Side-chain swaps in a minibinder against a DUF2007 protein

The target was a DUF2007 domain-containing protein from Bacteroidota.

Target sequence: MHHKLLYIAATPIEADLIASFLESQSIRTTLEHYQMASVLPVGGDLSIKILVHEAQWERAFELLKTYVQQEKEDN

Starting binder sequence: MSRRRSRREYIREIRRALRLFLEAARRNGLPELGERFAEKVEEYIEQASSYSDEEFARVARTLILLLRAGRAAQ

Every structure and binding outcome described here was predicted by computation, and none was measured.

Design 1. Swapping binder Lys40 to Ile, in helix 2, made the design far less likely to bind, by the model. The lysine had rested against target Asp16 and Ser20 and formed a salt bridge with Asp16. With isoleucine, the binder could not be placed reliably. A short, branched hydrocarbon cannot pair with a carboxylate, so losing the charge or the reach probably mattered. The starting sequence remained the best design so far.

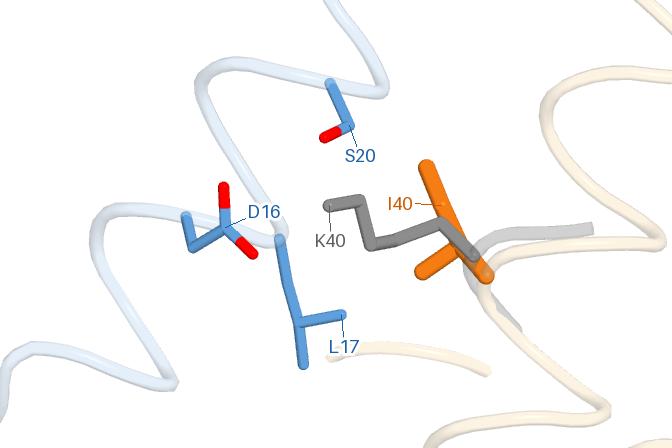
Binder Lys40 to Ile, laid onto the earlier pose, with the old side chain in gray, the new one in orange, and target Asp16, Leu17 and Ser20 in blue. Dashes in these pictures mark polar contacts in a single prediction; the text follows the consensus of the predictions, so the two can differ.

Design 2. Binder Leu66 to Lys, in helix 3, ranked far lower than the starting design and was dropped. The leucine had sat among target Leu17, Ile18, Phe21 and Tyr67, a largely hydrophobic patch. No dependable complex emerged with lysine, probably because burying a charged amine among those side chains is costly.

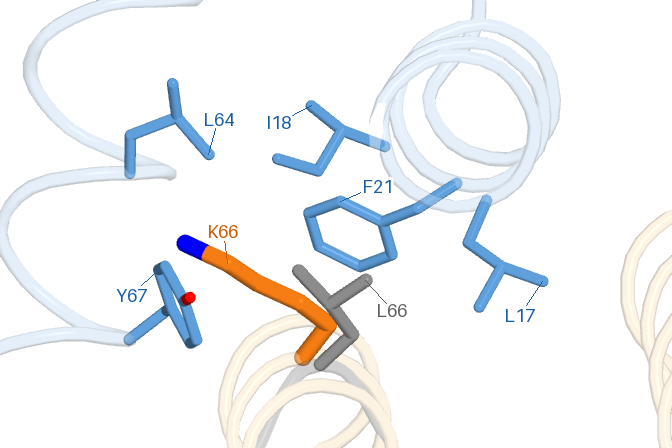
Binder Leu66 to Lys, overlaid on the earlier pose, among target Leu17, Ile18, Phe21, Leu64 and Tyr67.

Design 3. With binder Val59 to Ile, in helix 3, the modelled interaction got stronger. Both side chains touched target Ile13, and isoleucine's extra carbon may have improved that hydrophobic fit while preserving the branched shape. A salt bridge also appeared elsewhere, between binder Arg61 and target Asp74, so the benefit was not necessarily all local. This became the best design so far.

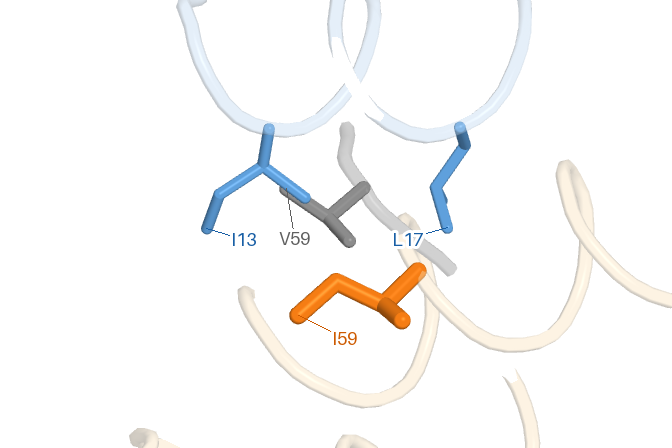
Binder Val59 to Ile beside target Ile13 and Leu17.

Design 4. Binder Phe21 to His, in helix 1, scored below the best design so far. The binder's phenylalanine had only grazed target Phe21, Ser24 and Gln25, and histidine kept just a faint contact with Gln25. The hydrogen bond from binder Thr62 to target Tyr67 also disappeared. The smaller, more polar ring may have supported the binder's own helices less well, though the contacts did not establish this. Phenylalanine stayed.

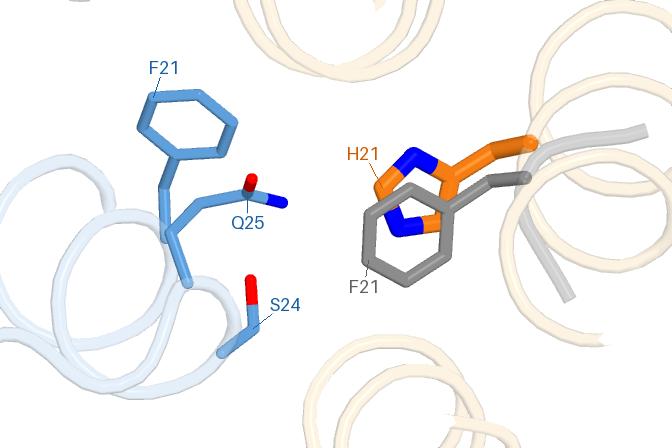
Binder Phe21 to His near target Phe21, Ser24 and Gln25.

Design 5. The modelled interaction got much weaker on swapping binder Leu66 to Trp. Whereas leucine had nestled against target Leu17, Ile18, Phe21 and Tyr67, tryptophan gave no trustworthy binding arrangement. Its double ring was probably too bulky for the space, however well a hydrophobic group suited the surroundings. The swap was discarded.

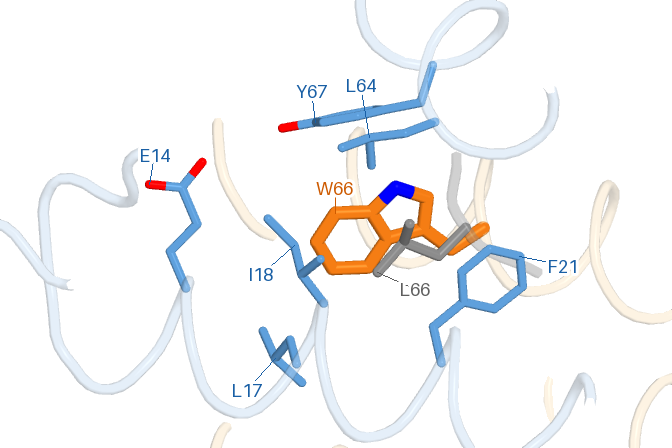
Binder Leu66 to Trp with target Glu14, Leu17, Ile18, Phe21, Leu64 and Tyr67.

Design 6. Binder Leu66 to Met scored far below the best design so far and was not kept. Methionine still met target Leu17, Ile18 and Phe21 but lost leucine's contact with Tyr67, and binder Thr62 came away from target Leu17. A slender, flexible chain apparently spanned this patch less well than a branched one.

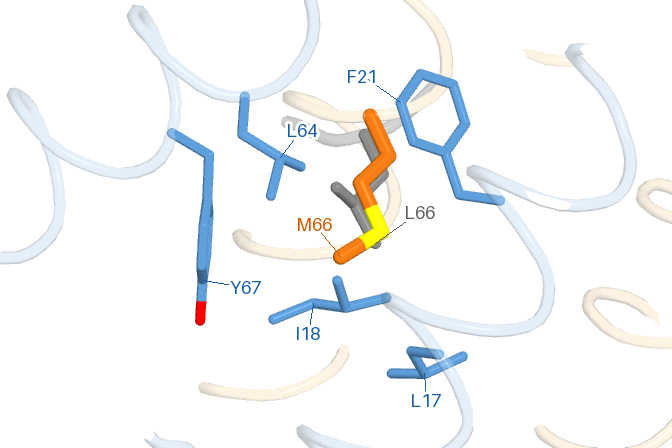
Binder Leu66 to Met among target Leu17, Ile18, Phe21, Leu64 and Tyr67.

Design 7. Swapping binder Arg36 to Lys, in helix 2, left the ranking about the same. Arginine had only brushed target Glu23, and lysine made no lasting contact with the target. The swap preserved the positive charge and gave up a marginal interaction, which plausibly explained the lack of effect. Arg36 was retained.

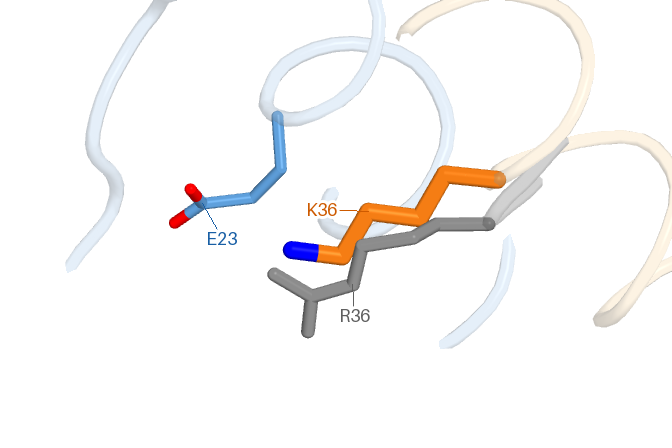
Binder Arg36 to Lys near target Glu23.

Design 8. With binder Glu55 to Gly, in helix 3, the design was about as likely to bind as before, by the model. Neither residue engaged the target consistently. Glycine tends to destabilize helices, but no such cost showed in this comparison. With nothing gained, the best design so far kept Glu55.

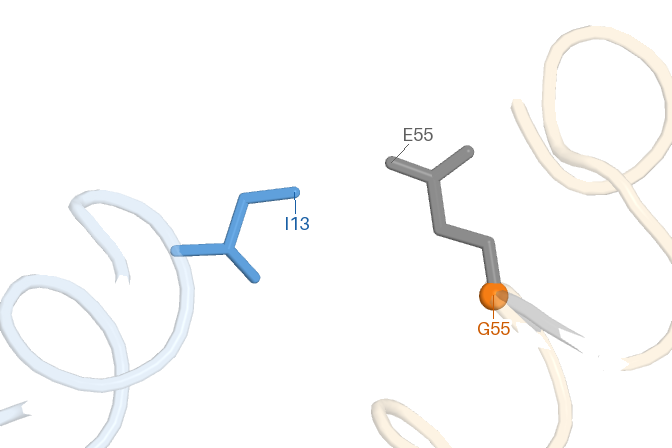
Binder Glu55 to Gly, shown with target Ile13.

Design 9. Binder Leu65 to Ile, in helix 3, ranked higher than the best design so far. Leucine had lain against target Tyr67 and Gln70, and isoleucine held both while adding target Thr66. Branching nearer the backbone seemed to fit this stretch of target helix better. Elsewhere, binder Gln74 gained a hydrogen bond to target Gln25, while binder Thr62 lost its own to target Tyr67. Ile65 was carried forward alongside Ile59.

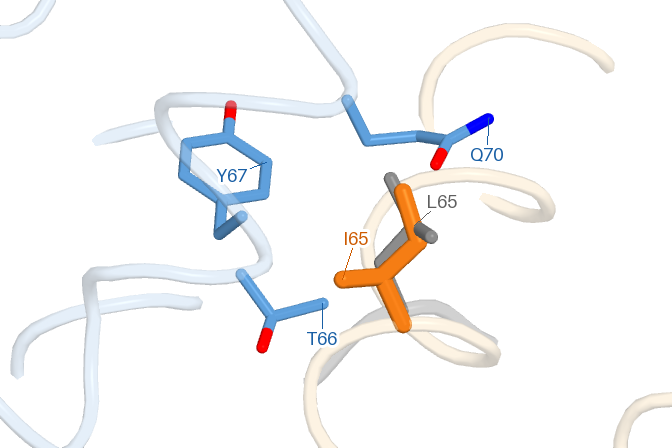
Binder Leu65 to Ile beside target Thr66, Tyr67 and Gln70.

Design 10. Swapping binder Leu66 to Phe made the design more likely to bind, by the model. Phenylalanine preserved the contacts with target Leu17, Ile18, Phe21 and Tyr67 and also reached target Leu64. Its flat, rigid ring probably filled the hydrophobic pocket more completely than leucine, without tryptophan's bulk or methionine's flexibility. Phe66 joined Ile59 and Ile65 in the best design so far.

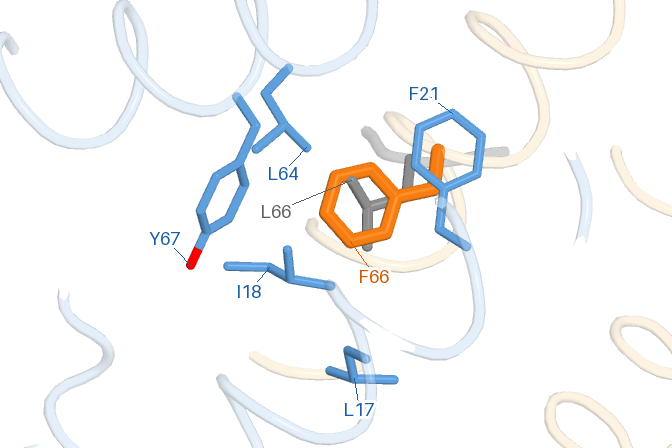
Binder Leu66 to Phe among target Leu17, Ile18, Phe21, Leu64 and Tyr67.

Design 11. Binder Phe37 to Gln, in helix 2, made the modelled interaction much weaker. The ring had covered target Ser20, Phe21 and Ser24 along one face of a helix, and with glutamine the binder's position became uncertain. A flexible, polar amide was presumably a poor replacement for a broad nonpolar surface against the target's phenylalanine. Phe37 stayed.

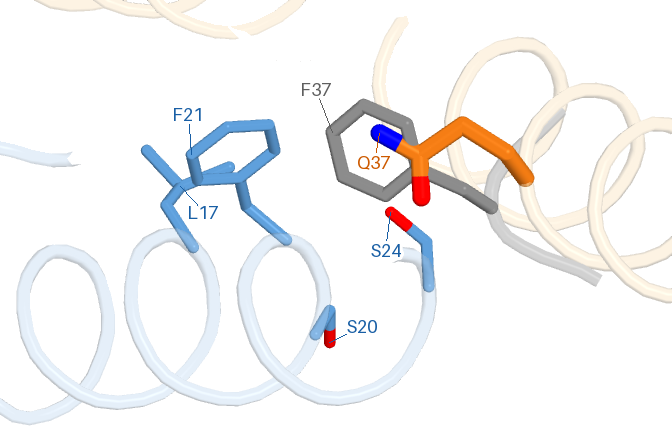
Binder Phe37 to Gln, laid onto the earlier pose, with target Leu17, Ser20, Phe21 and Ser24.

Design 12. After the swap of binder Phe66 to Val, the design ranked far lower. Valine touched only target Phe21, giving up target Leu17, Ile18, Leu64 and Tyr67. It was nonpolar but apparently too short to fill the pocket. The hydrogen bond from binder Thr62 to target Tyr67 returned without making up the loss, and the swap was dropped.

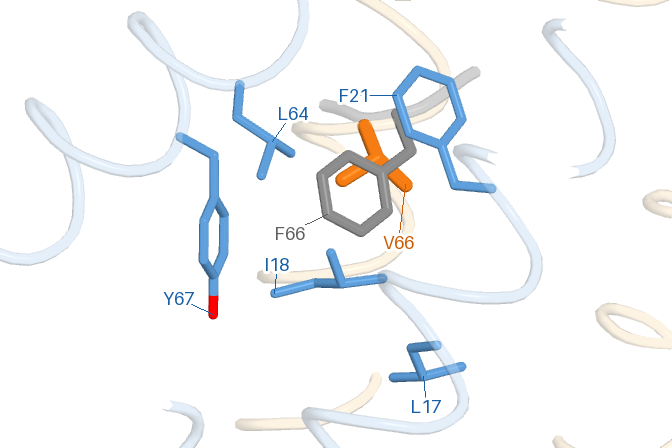
Binder Phe66 to Val with target Leu17, Ile18, Phe21, Leu64 and Tyr67.

Design 13. Binder Phe37 to Leu scored far below the best design so far and was set aside. The ring's contacts with target Ser20, Phe21 and Ser24 gave way to a complex too uncertain to interpret. Since leucine is also hydrophobic, the result suggested that this site depended on phenylalanine's size or flat aromatic face as well.

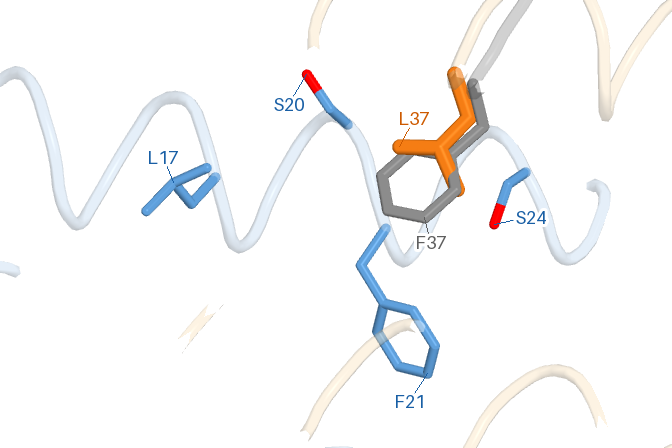
Binder Phe37 to Leu near target Leu17, Ser20, Phe21 and Ser24.

Design 14. The modelled interaction was essentially unchanged by binder Tyr44 to Met, in helix 2. Tyrosine had touched target Ile13 and Leu17 and hydrogen-bonded to target Asp16, whereas methionine kept only Leu17. Binder Lys40 shifted its packing from target Asp16 to Leu17. Either that shift compensated, or the ring and its hydrogen bond had contributed little. Tyr44 was retained.

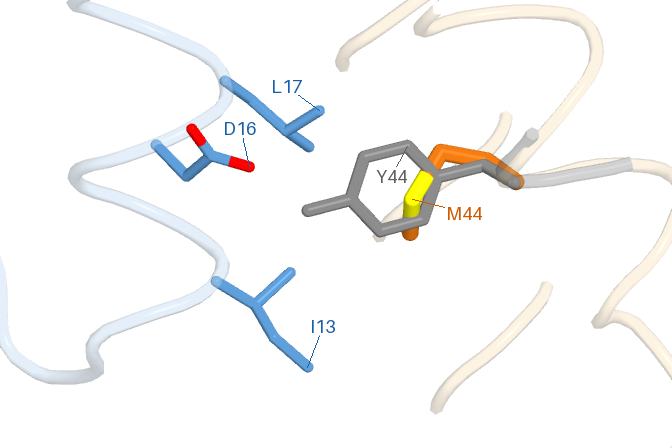
Binder Tyr44 to Met beside target Ile13, Asp16 and Leu17.

Design 15. With binder Phe37 to His, the design was much less likely to bind, by the model. Phenylalanine had lain across target Ser20, Phe21 and Ser24, but histidine yielded no convincing placement of the binder. Its ring is aromatic yet smaller and more polar, so aromatic character alone seemed insufficient. The swap was not kept.

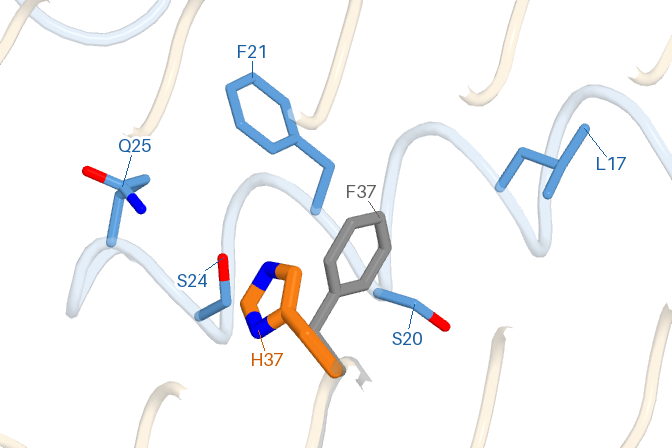
Binder Phe37 to His, overlaid on the earlier pose, with target Leu17, Ser20, Phe21, Ser24 and Gln25.

Design 16. Binder Ala69 to Leu, in helix 3, ranked lower than the best design so far. Alanine had lightly touched target Phe21 and Leu63, while leucine pressed against target Phe21 and Thr66. Binder Ile65 lost its contact with target Thr66, although binder Arg61 gained a salt bridge to target Asp74. The larger side chain may have crowded an already well-fitted region, and Ala69 stayed.

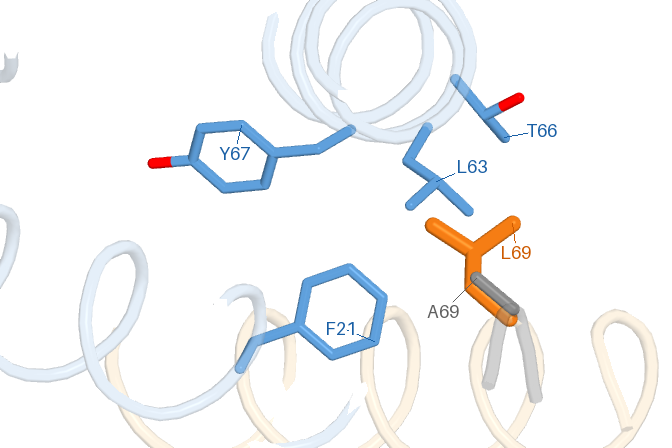
Binder Ala69 to Leu near target Phe21, Leu63, Thr66 and Tyr67.

Design 17. Swapping binder Leu33 to Lys, in helix 2, gave a design that scored about level with the best design so far. Leucine had leaned on target Ser24 and Ser26. Lysine kept the Ser24 contact and hydrogen-bonded to Ser26, in a target loop. These small polar residues apparently accepted either kind of partner, and Leu33 was left in place.

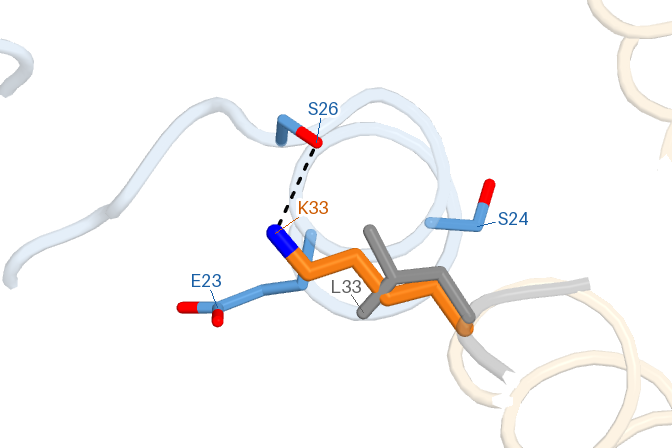
Binder Leu33 to Lys beside target Glu23, Ser24 and Ser26.

Design 18. With binder Phe66 to Tyr, the modelled interaction got far weaker. Phenylalanine had fitted among target Leu17, Ile18, Phe21, Leu64 and Tyr67, but tyrosine produced no reliable complex. The only addition was a hydroxyl, which probably lacked either room or a hydrogen-bond partner in the pocket. Phe66 was kept.

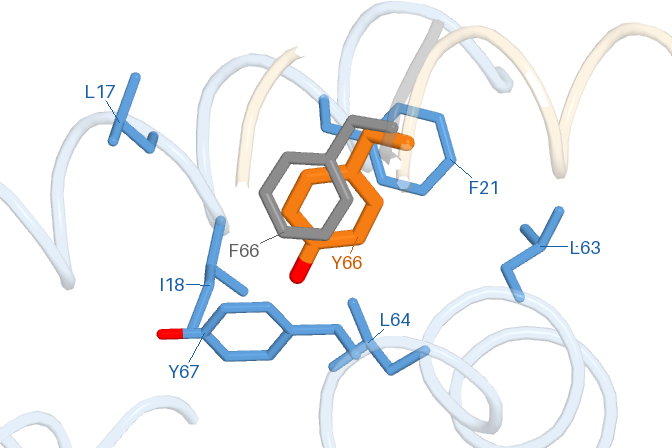
Binder Phe66 to Tyr, laid onto the earlier pose, among target Leu17, Ile18, Phe21, Leu63, Leu64 and Tyr67.

The best design overall was design 10, which combined Val59 to Ile, Leu65 to Ile and Leu66 to Phe. It ranked far higher than the starting design, and its interface was predicted with confidence.

Final binder sequence: MSRRRSRREYIREIRRALRLFLEAARRNGLPELGERFAEKVEEYIEQASSYSDEEFARIARTLIIFLRAGRAAQ

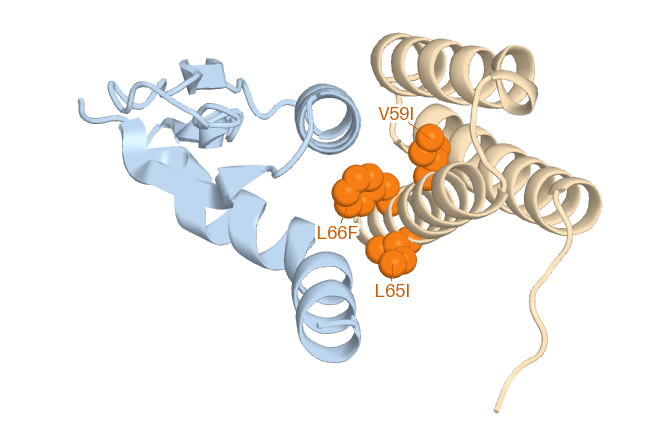
The whole final complex, with the target in pale blue, the binder in pale orange and the side chains that differ from the start as orange spheres.

Against this target, the predictions favored closely fitted nonpolar side chains on binder helices 2 and 3. Binder position 66 did best with phenylalanine, reaching target Leu17, Ile18, Phe21, Leu64 and Tyr67, with leucine second. Binder position 37 also favored phenylalanine, lying over target Ser20, Phe21 and Ser24. Beside this core, the predictions preferred binder Lys40, paired with target Asp16, although isoleucine was the only alternative tried. Isoleucine was favored at binder position 59, against target Ile13, and at 65, against target Thr66, Tyr67 and Gln70.

The swaps to avoid, by the model, were lysine, tryptophan, methionine, valine or tyrosine at binder position 66, glutamine, leucine or histidine at 37, and isoleucine at 40. Smaller penalties came with leucine in place of binder Ala69 and histidine in place of binder Phe21. Binder positions 33, 36, 44 and 55 each tolerated the one swap tried, without gain. At the center of the interface, the predictions favored matching shape as well as hydrophobicity, down to the absence of a single hydroxyl.